A tyrosine on a surface loop sits at the center of this binding site, with a phenylalanine beside it and a pair of arginines on a nearby helix. The target is a protein-tyrosine-phosphatase from Pseudonocardiaceae, and the design facing it is a 66-residue minibinder with three helices. Every structure and outcome here is a computational prediction, with no assay behind it.

The target sequence is: MHLCFVSGTDTCRSPMAALVAGEYLSRAGLRDRVRVTSAGIGPTTPGAPADRRATEALAHRGYPVGHVATLLAPDHHAATVLLAMDQAQASALRRIVVCAPKVRLLREFDPAAPEPPEIPDPFYGCPAQFREVLTMIEATMPTLVTWVESRLGTELTI

The starting binder is: SRVLNMPPADYSEADFLELARLAYAQKLEKMGDQAIPEWTFEVFAESLRRSPAIRQGWHDELREQQ

Predicted complex (target, then binder):
Amino acid sequence: MHLCFVSGTDTCRSPMAALVAGEYLSRAGLRDRVRVTSAGIGPTTPGAPADRRATEALAHRGYPVGHVATLLAPDHHAATVLLAMDQAQASALRRIVVCAPKVRLLREFDPAAPEPPEIPDPFYGCPAQFREVLTMIEATMPTLVTWVESRLGTELTI
Amino acid sequence: SRVLNMPPADYSEADFLELARLAYAQKLEKMGDQAIPEWTFEVFAESLRRSPAIRQGWHDELREQQ
């Protein structure tokens, strides 16, 4: 199983999402059964570190912080699900992937999310807005992990 | 600064630009060597102009620091 988190540059929202998801899957004992990647669909500098403000928010909450920005590539198109941060990114993804139903908004996995279930871009925001984005990502994790468990159970049908 | 003690809904253009300058200076400080020339004040200010939530977030953040 492969989860691919997608944002514009793979330096703010998608690195935070991927690192948080990796931690939640590890706590659930699923990390060796689920590949987690992130990618940029917009102007991405391959090899760039995560935005320092994103790294600081992650570190403060005890998450892993290592990240290397990756341009969206054919390997990511084969993911089980592509998790976009906002509707603009989801629409762009649907134009380039073969299976459009694999593209979902990450915040769809938060039952309390507003409509539309988007994660705002914190790039021009203050440090508190990076923490708010991290909180939004965390709120998606219980439902996302349950969904992963259900899909893995189905794949092991005897 | 005066703009930090008034609600953003009451801002003149000059008040908005003063907030934007304060916020931009802190953004550059936090970014450090990750800052790039394409992240101009004009691009930043336009983003704050389009988003009341981002503007309010910066007002509140900077006020708590003074």

That tyrosine is the target's Y124, and the binder's V43, F44, S47, I54 and W58 gather around it. The binder's K27 and W39 rest on target F123, while the stretch from K30 to Q34 meets target residues A50 to R53. Each candidate is compared with the baseline, meaning the best design so far, and its changes carry forward only if it beats that design.

Is the interaction with the target likely to be reinforced by Q34H/I54T? No, it is predicted to be badly undermined. In the baseline, the binder's loop residue Q34 hydrogen bonds to the backbone of target A50 and R52, and I54 in helix 3 leans on Y124. The candidate has no reliable pose, so either change, or both, could be responsible.

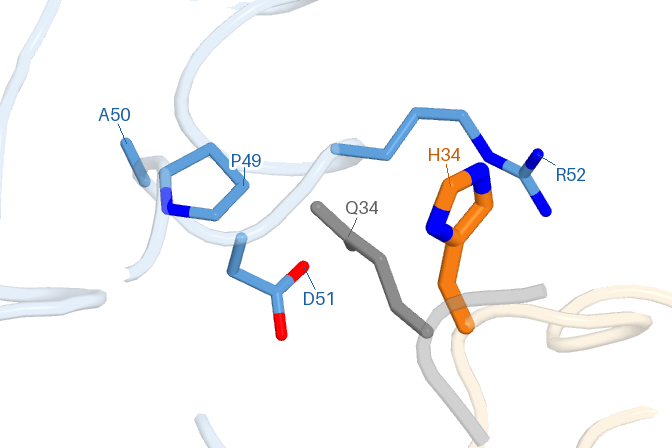
Q34H beside target P49, A50, D51 and R52, with the old side chain gray, the new one orange and the target's residues blue. The close-ups each come from a single predicted structure, whose polar contacts are dashed; the text goes by what most predictions agree on, which may be fewer bonds.

Is binding lost with M31I? Yes, predicted binding declines. At the end of binder helix 1, M31 lies against target D51 and R53 and makes a backbone hydrogen bond to R52. A branched isoleucine may fit poorly in these surroundings, but its pose is too uncertain to tell.

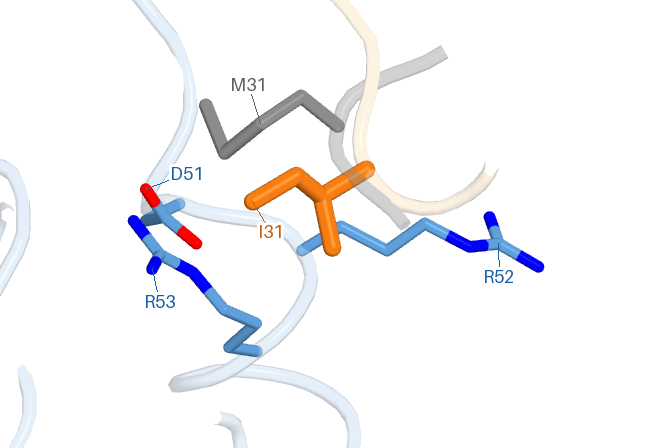
M31I with target D51, R52 and R53.

Is the S47Q variant worse at binding than the baseline? No, it is predicted to be far better, and it becomes the new baseline. Both residues touch target Y124 from helix 2. Glutamine's longer reach and polar tip may complement the tyrosine better, though no new contact partner accounts for the gain.

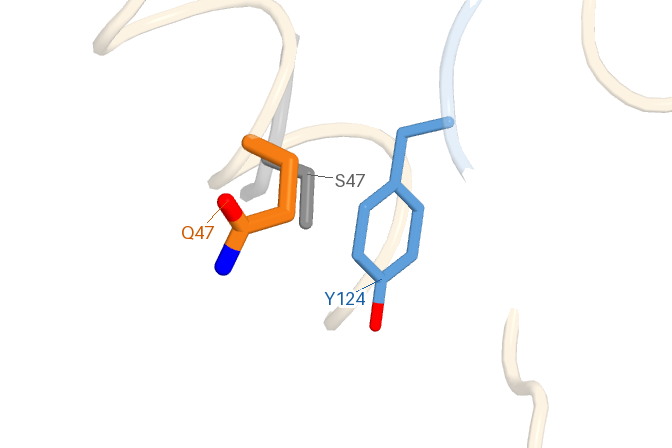
S47Q next to target Y124.

Does Q47L improve binding to the target? No, it makes predicted binding much worse. Leucine replaces the amide beside target Y124 with a branched hydrocarbon, and the binder can no longer be placed with confidence. This suggests that glutamine offers more than bulk.

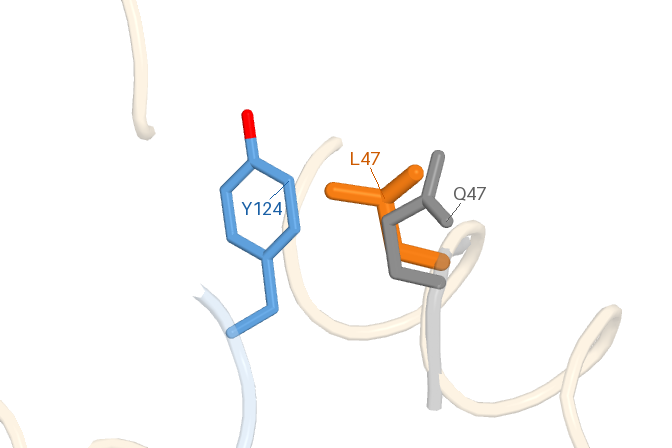
Q47L next to target Y124.

Is Q26M/I54Y likely to strengthen the interaction? No, it is expected to weaken it greatly. The binder's Q26, in helix 1, only grazes target P127, whereas I54 sits against Y124. Crowding by the larger tyrosine is plausible, but with paired changes and no dependable pose, the cause stays open.

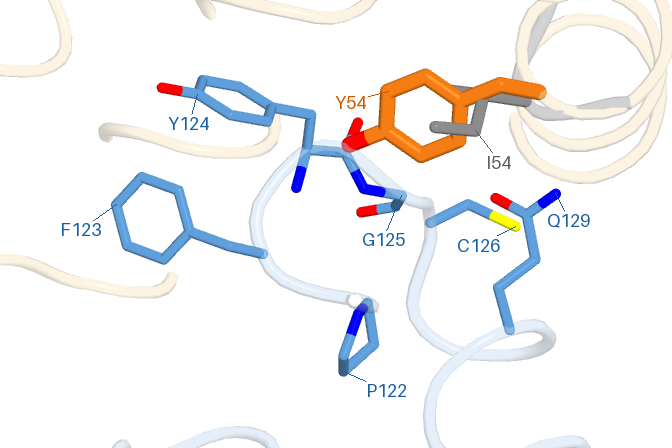
I54Y laid onto the earlier design's pose, near target F123, Y124, G125 and Q129.

Does F44V cost the design binding? Yes, computed binding drops steeply. F44 in helix 2 sets its ring against target Y124. The valine version finds no convincing pose, perhaps because its short side chain cannot cover the tyrosine as a ring does.

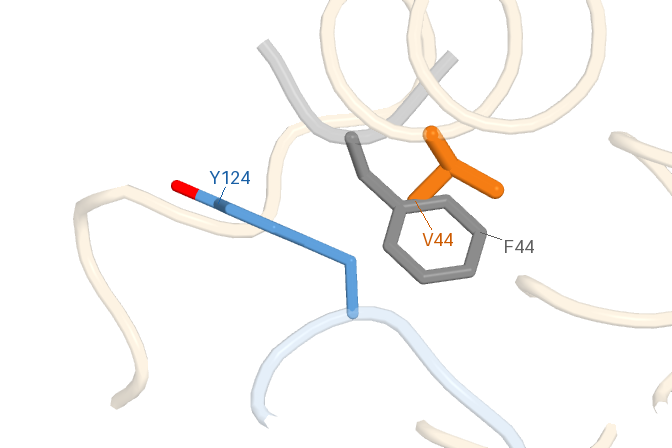
F44V beside target Y124.

Is the L48F variant a poorer binder than the baseline? Yes, far poorer in the prediction. L48, also in helix 2, hardly reaches target Y124, yet replacing it leaves the pose uncertain. So slight a contact doesn't explain the loss, although a bigger ring might disturb the binder's own packing.

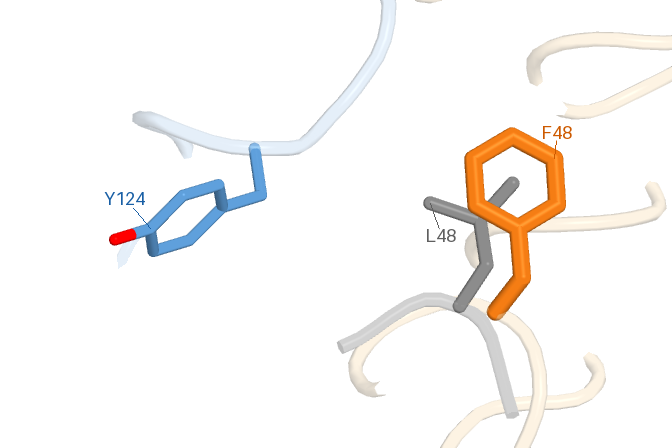
L48F and target Y124.

Does G32N improve binding? No, modelled binding is much worse. This binder loop position only brushes target R52 with either residue, but its neighbors suffer. K30 leaves target R53, and M31 loses both its backbone hydrogen bond to R52 and a contact it has with F123 in this baseline. Glycine's flexibility may let the loop turn in a way that positions them.

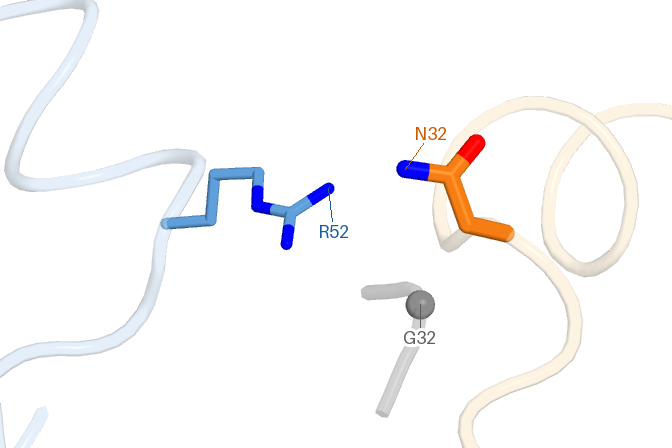
G32N near target R52.

Is the interaction likely to be reinforced by Q47I? No, the prediction has it severely undermined. Isoleucine still touches target Y124, so the contacts alone don't explain the drop. Taken with serine and leucine, it suggests that this position needs both length and polarity.

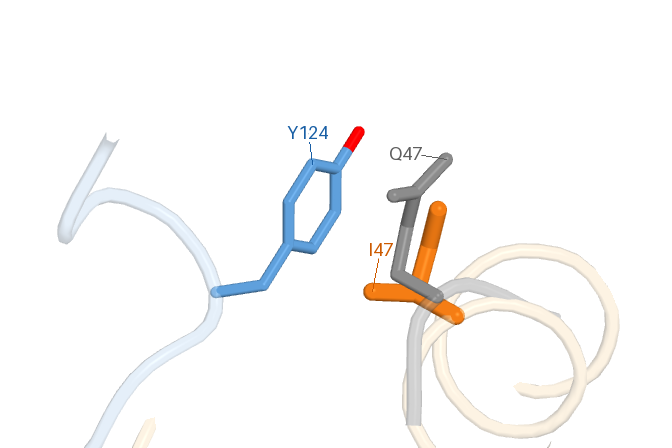
Q47I against target Y124.

Is binding lost with K30Q/W39V? No, a large gain is predicted, and both changes join the baseline. Q30 in helix 1 keeps lysine's contacts with target R53 and P127, and V39 in the loop still meets F123. The binder's I36 now reaches F123 too, while V43 slips off Y124 and W58 off P127. Removing a positive charge near R53 may help, as may making room around F123, but neither change is tested alone.

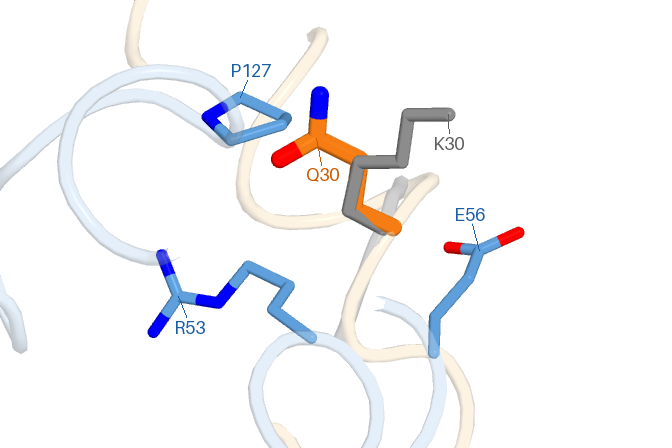
K30Q with target R53, E56 and P127.

Is the K27F variant worse at binding than the baseline? No, it is predicted to be better, and F27 carries forward. K27 in helix 1 touches target F123 but holds its positive charge close to R53. Phenylalanine rests against both, which probably trades repulsion for useful packing, since aromatic rings pair well with arginine's flat end.

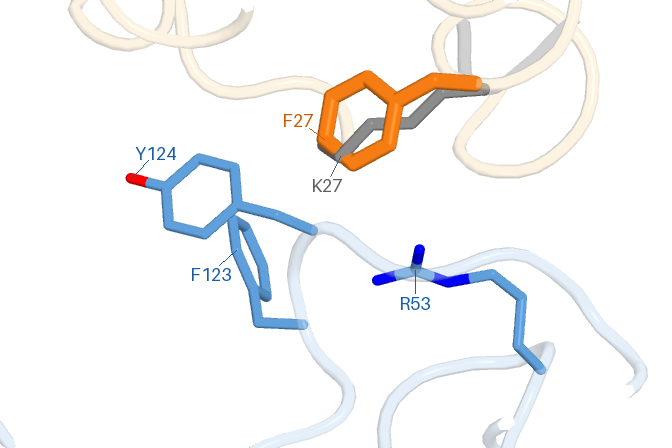
K27F among target R53, F123 and Y124.

Does Q47I/W58S improve binding to the target? No, computed binding is far worse, and no reliable pose emerges. Besides giving up the glutamine at target Y124, this candidate removes the helix 3 tryptophan that hydrogen bonds to Y124's backbone and covers G125 and C126. Q47I is already very costly alone on an earlier baseline, so the share owed to W58S is unknown.

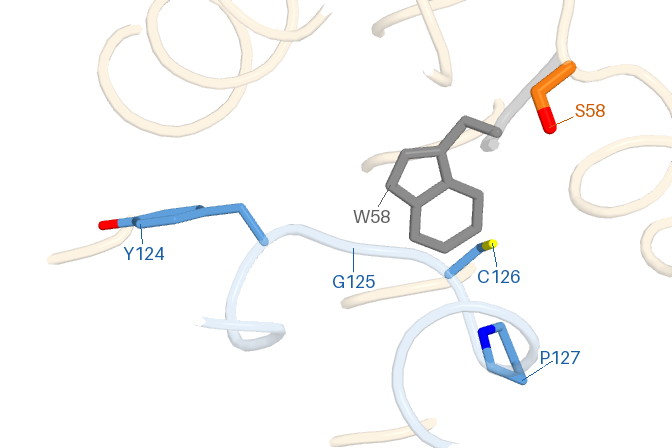
W58S laid onto the earlier design's pose, with target Y124, G125, C126 and P127.

Is M31Y/D33W likely to reinforce the interaction? No, it is predicted to weaken it. Y31 touches target R53 and F123 but lacks methionine's backbone hydrogen bond to R52. In the binder's loop, W33 only skims R52, where D33 forms a salt bridge. The binder's Q34 also loses its hydrogen bonds to A50 and R52 and its contact with D51. These losses seem to outweigh a new contact between V39 and target Y124, though they can't be pinned on either change.

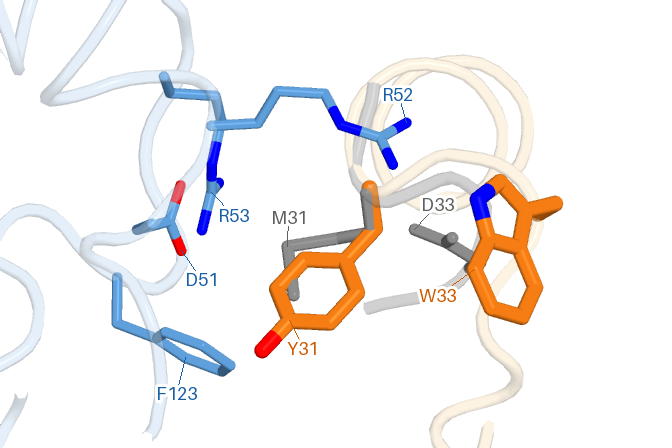
M31Y/D33W with target D51, R52, R53 and F123.

Does binding fall with G57L? Yes, sharply, according to the prediction. G57 in helix 3 makes only glancing contact with target C126 and Q129. There may be no room for a leucine where the helix passes the target, although the candidate's pose is too uncertain to confirm a clash.

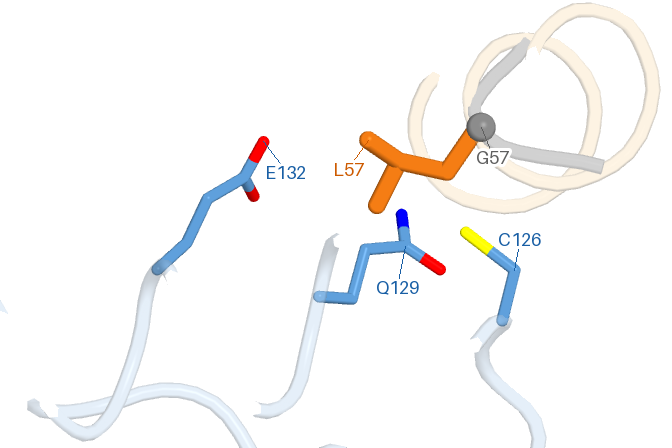
G57L laid onto the earlier design's pose, near target C126, Q129 and E132.

Is M31I, made on the present baseline, worse at binding? No, the two are predicted to be comparable, so M31 stays. Isoleucine keeps the contact with target F123, while the backbone hydrogen bond to R52 disappears, as does Q34's packing against R52. The same change hurts the starting design, where M31 lies on D51 and R53, so its cost appears to depend on its surroundings.

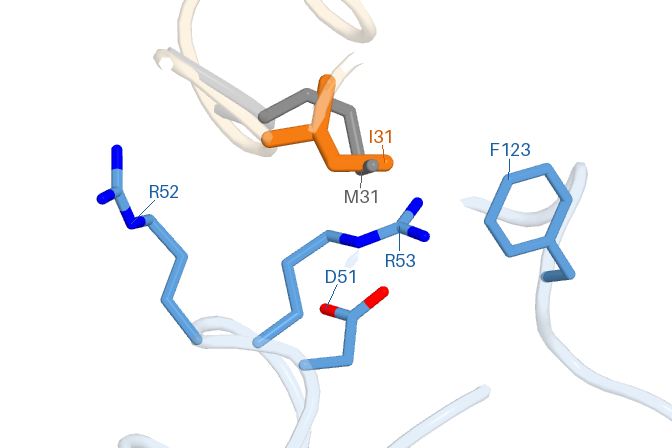
M31I with target D51, R52, R53 and F123.

Does D33W/I54Y improve binding? No, it makes predicted binding much worse. Y54 keeps contact with target Y124, adds G125 and hydrogen bonds to the backbone of D121. However, W33 gives up the salt bridge with R52 for a faint touch on P49, and the binder's M31 loses its hydrogen bond to R52. The effects can't be separated, but new contacts evidently don't guarantee a better design.

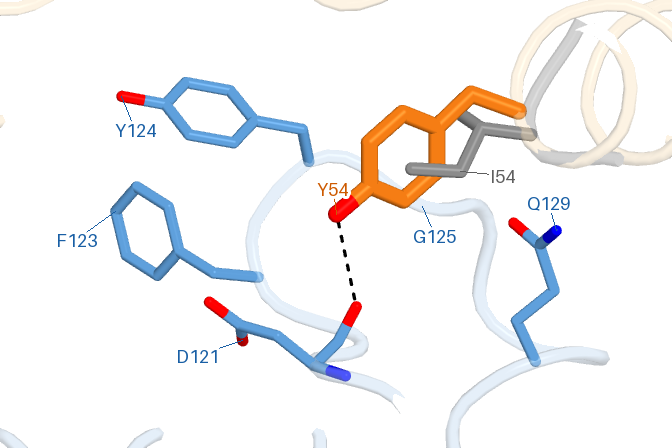
I54Y among target D121, F123, Y124, G125 and Q129.

Is the interaction likely to be reinforced by F44H? No, it is predicted to stay about as it is, and the baseline keeps F44. Histidine still lies against target Y124 and adds a hydrogen bond to its backbone. The binder's V39 also reaches Y124, while M31 loses its hydrogen bond to R52. Set beside the valine result, this suggests that a flat ring is what matters here.

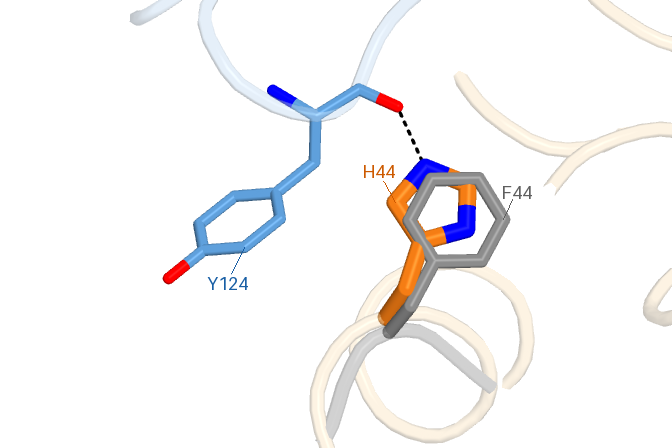
F44H beside target Y124.

The best design overall is K27F/K30Q/W39V/S47Q, which is predicted to bind far better than the start and has a confidently modelled interface.

Its sequence is: SRVLNMPPADYSEADFLELARLAYAQFLEQMGDQAIPEVTFEVFAEQLRRSPAIRQGWHDELREQQ

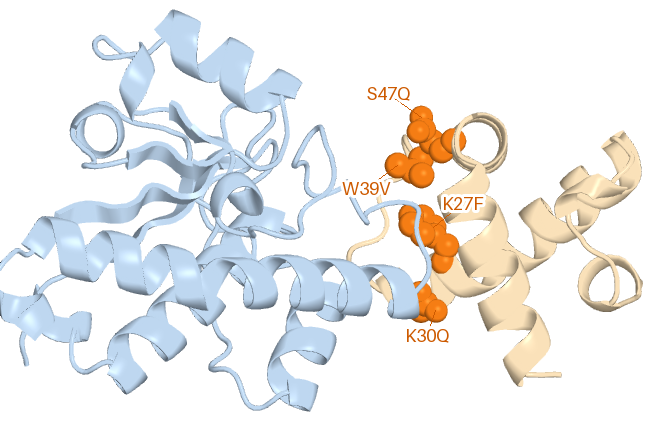
The whole final complex, with the target pale blue, the binder pale orange and the side chains that differ from the start as orange spheres.

The predictions favor a binder that encloses target Y124. That calls for a ring at binder position 44, either phenylalanine or histidine, and a long polar glutamine at 47, where serine, leucine and isoleucine all fare much worse. V43, I54 and W58 complete the enclosure, with A53 and E61 holding the adjoining stretch of the target. I54 and W58 look worth keeping, although they are only ever changed alongside another position.

Around target F123 and R53, the predictions favor uncharged side chains: an aromatic at binder position 27, Q30 and V39 as a pair, and nonpolar support from M31 and I36. Near target R52, they favor an intact binder loop, with glycine at 32, the acidic D33 for the salt bridge and Q34 for hydrogen bonds to the target's backbone. The things to avoid are positive charge next to R53, a small aliphatic residue at 44, and extra bulk at 32, 48 or 57, positions that scarcely touch the target yet lose a great deal of predicted binding with the larger residues tried.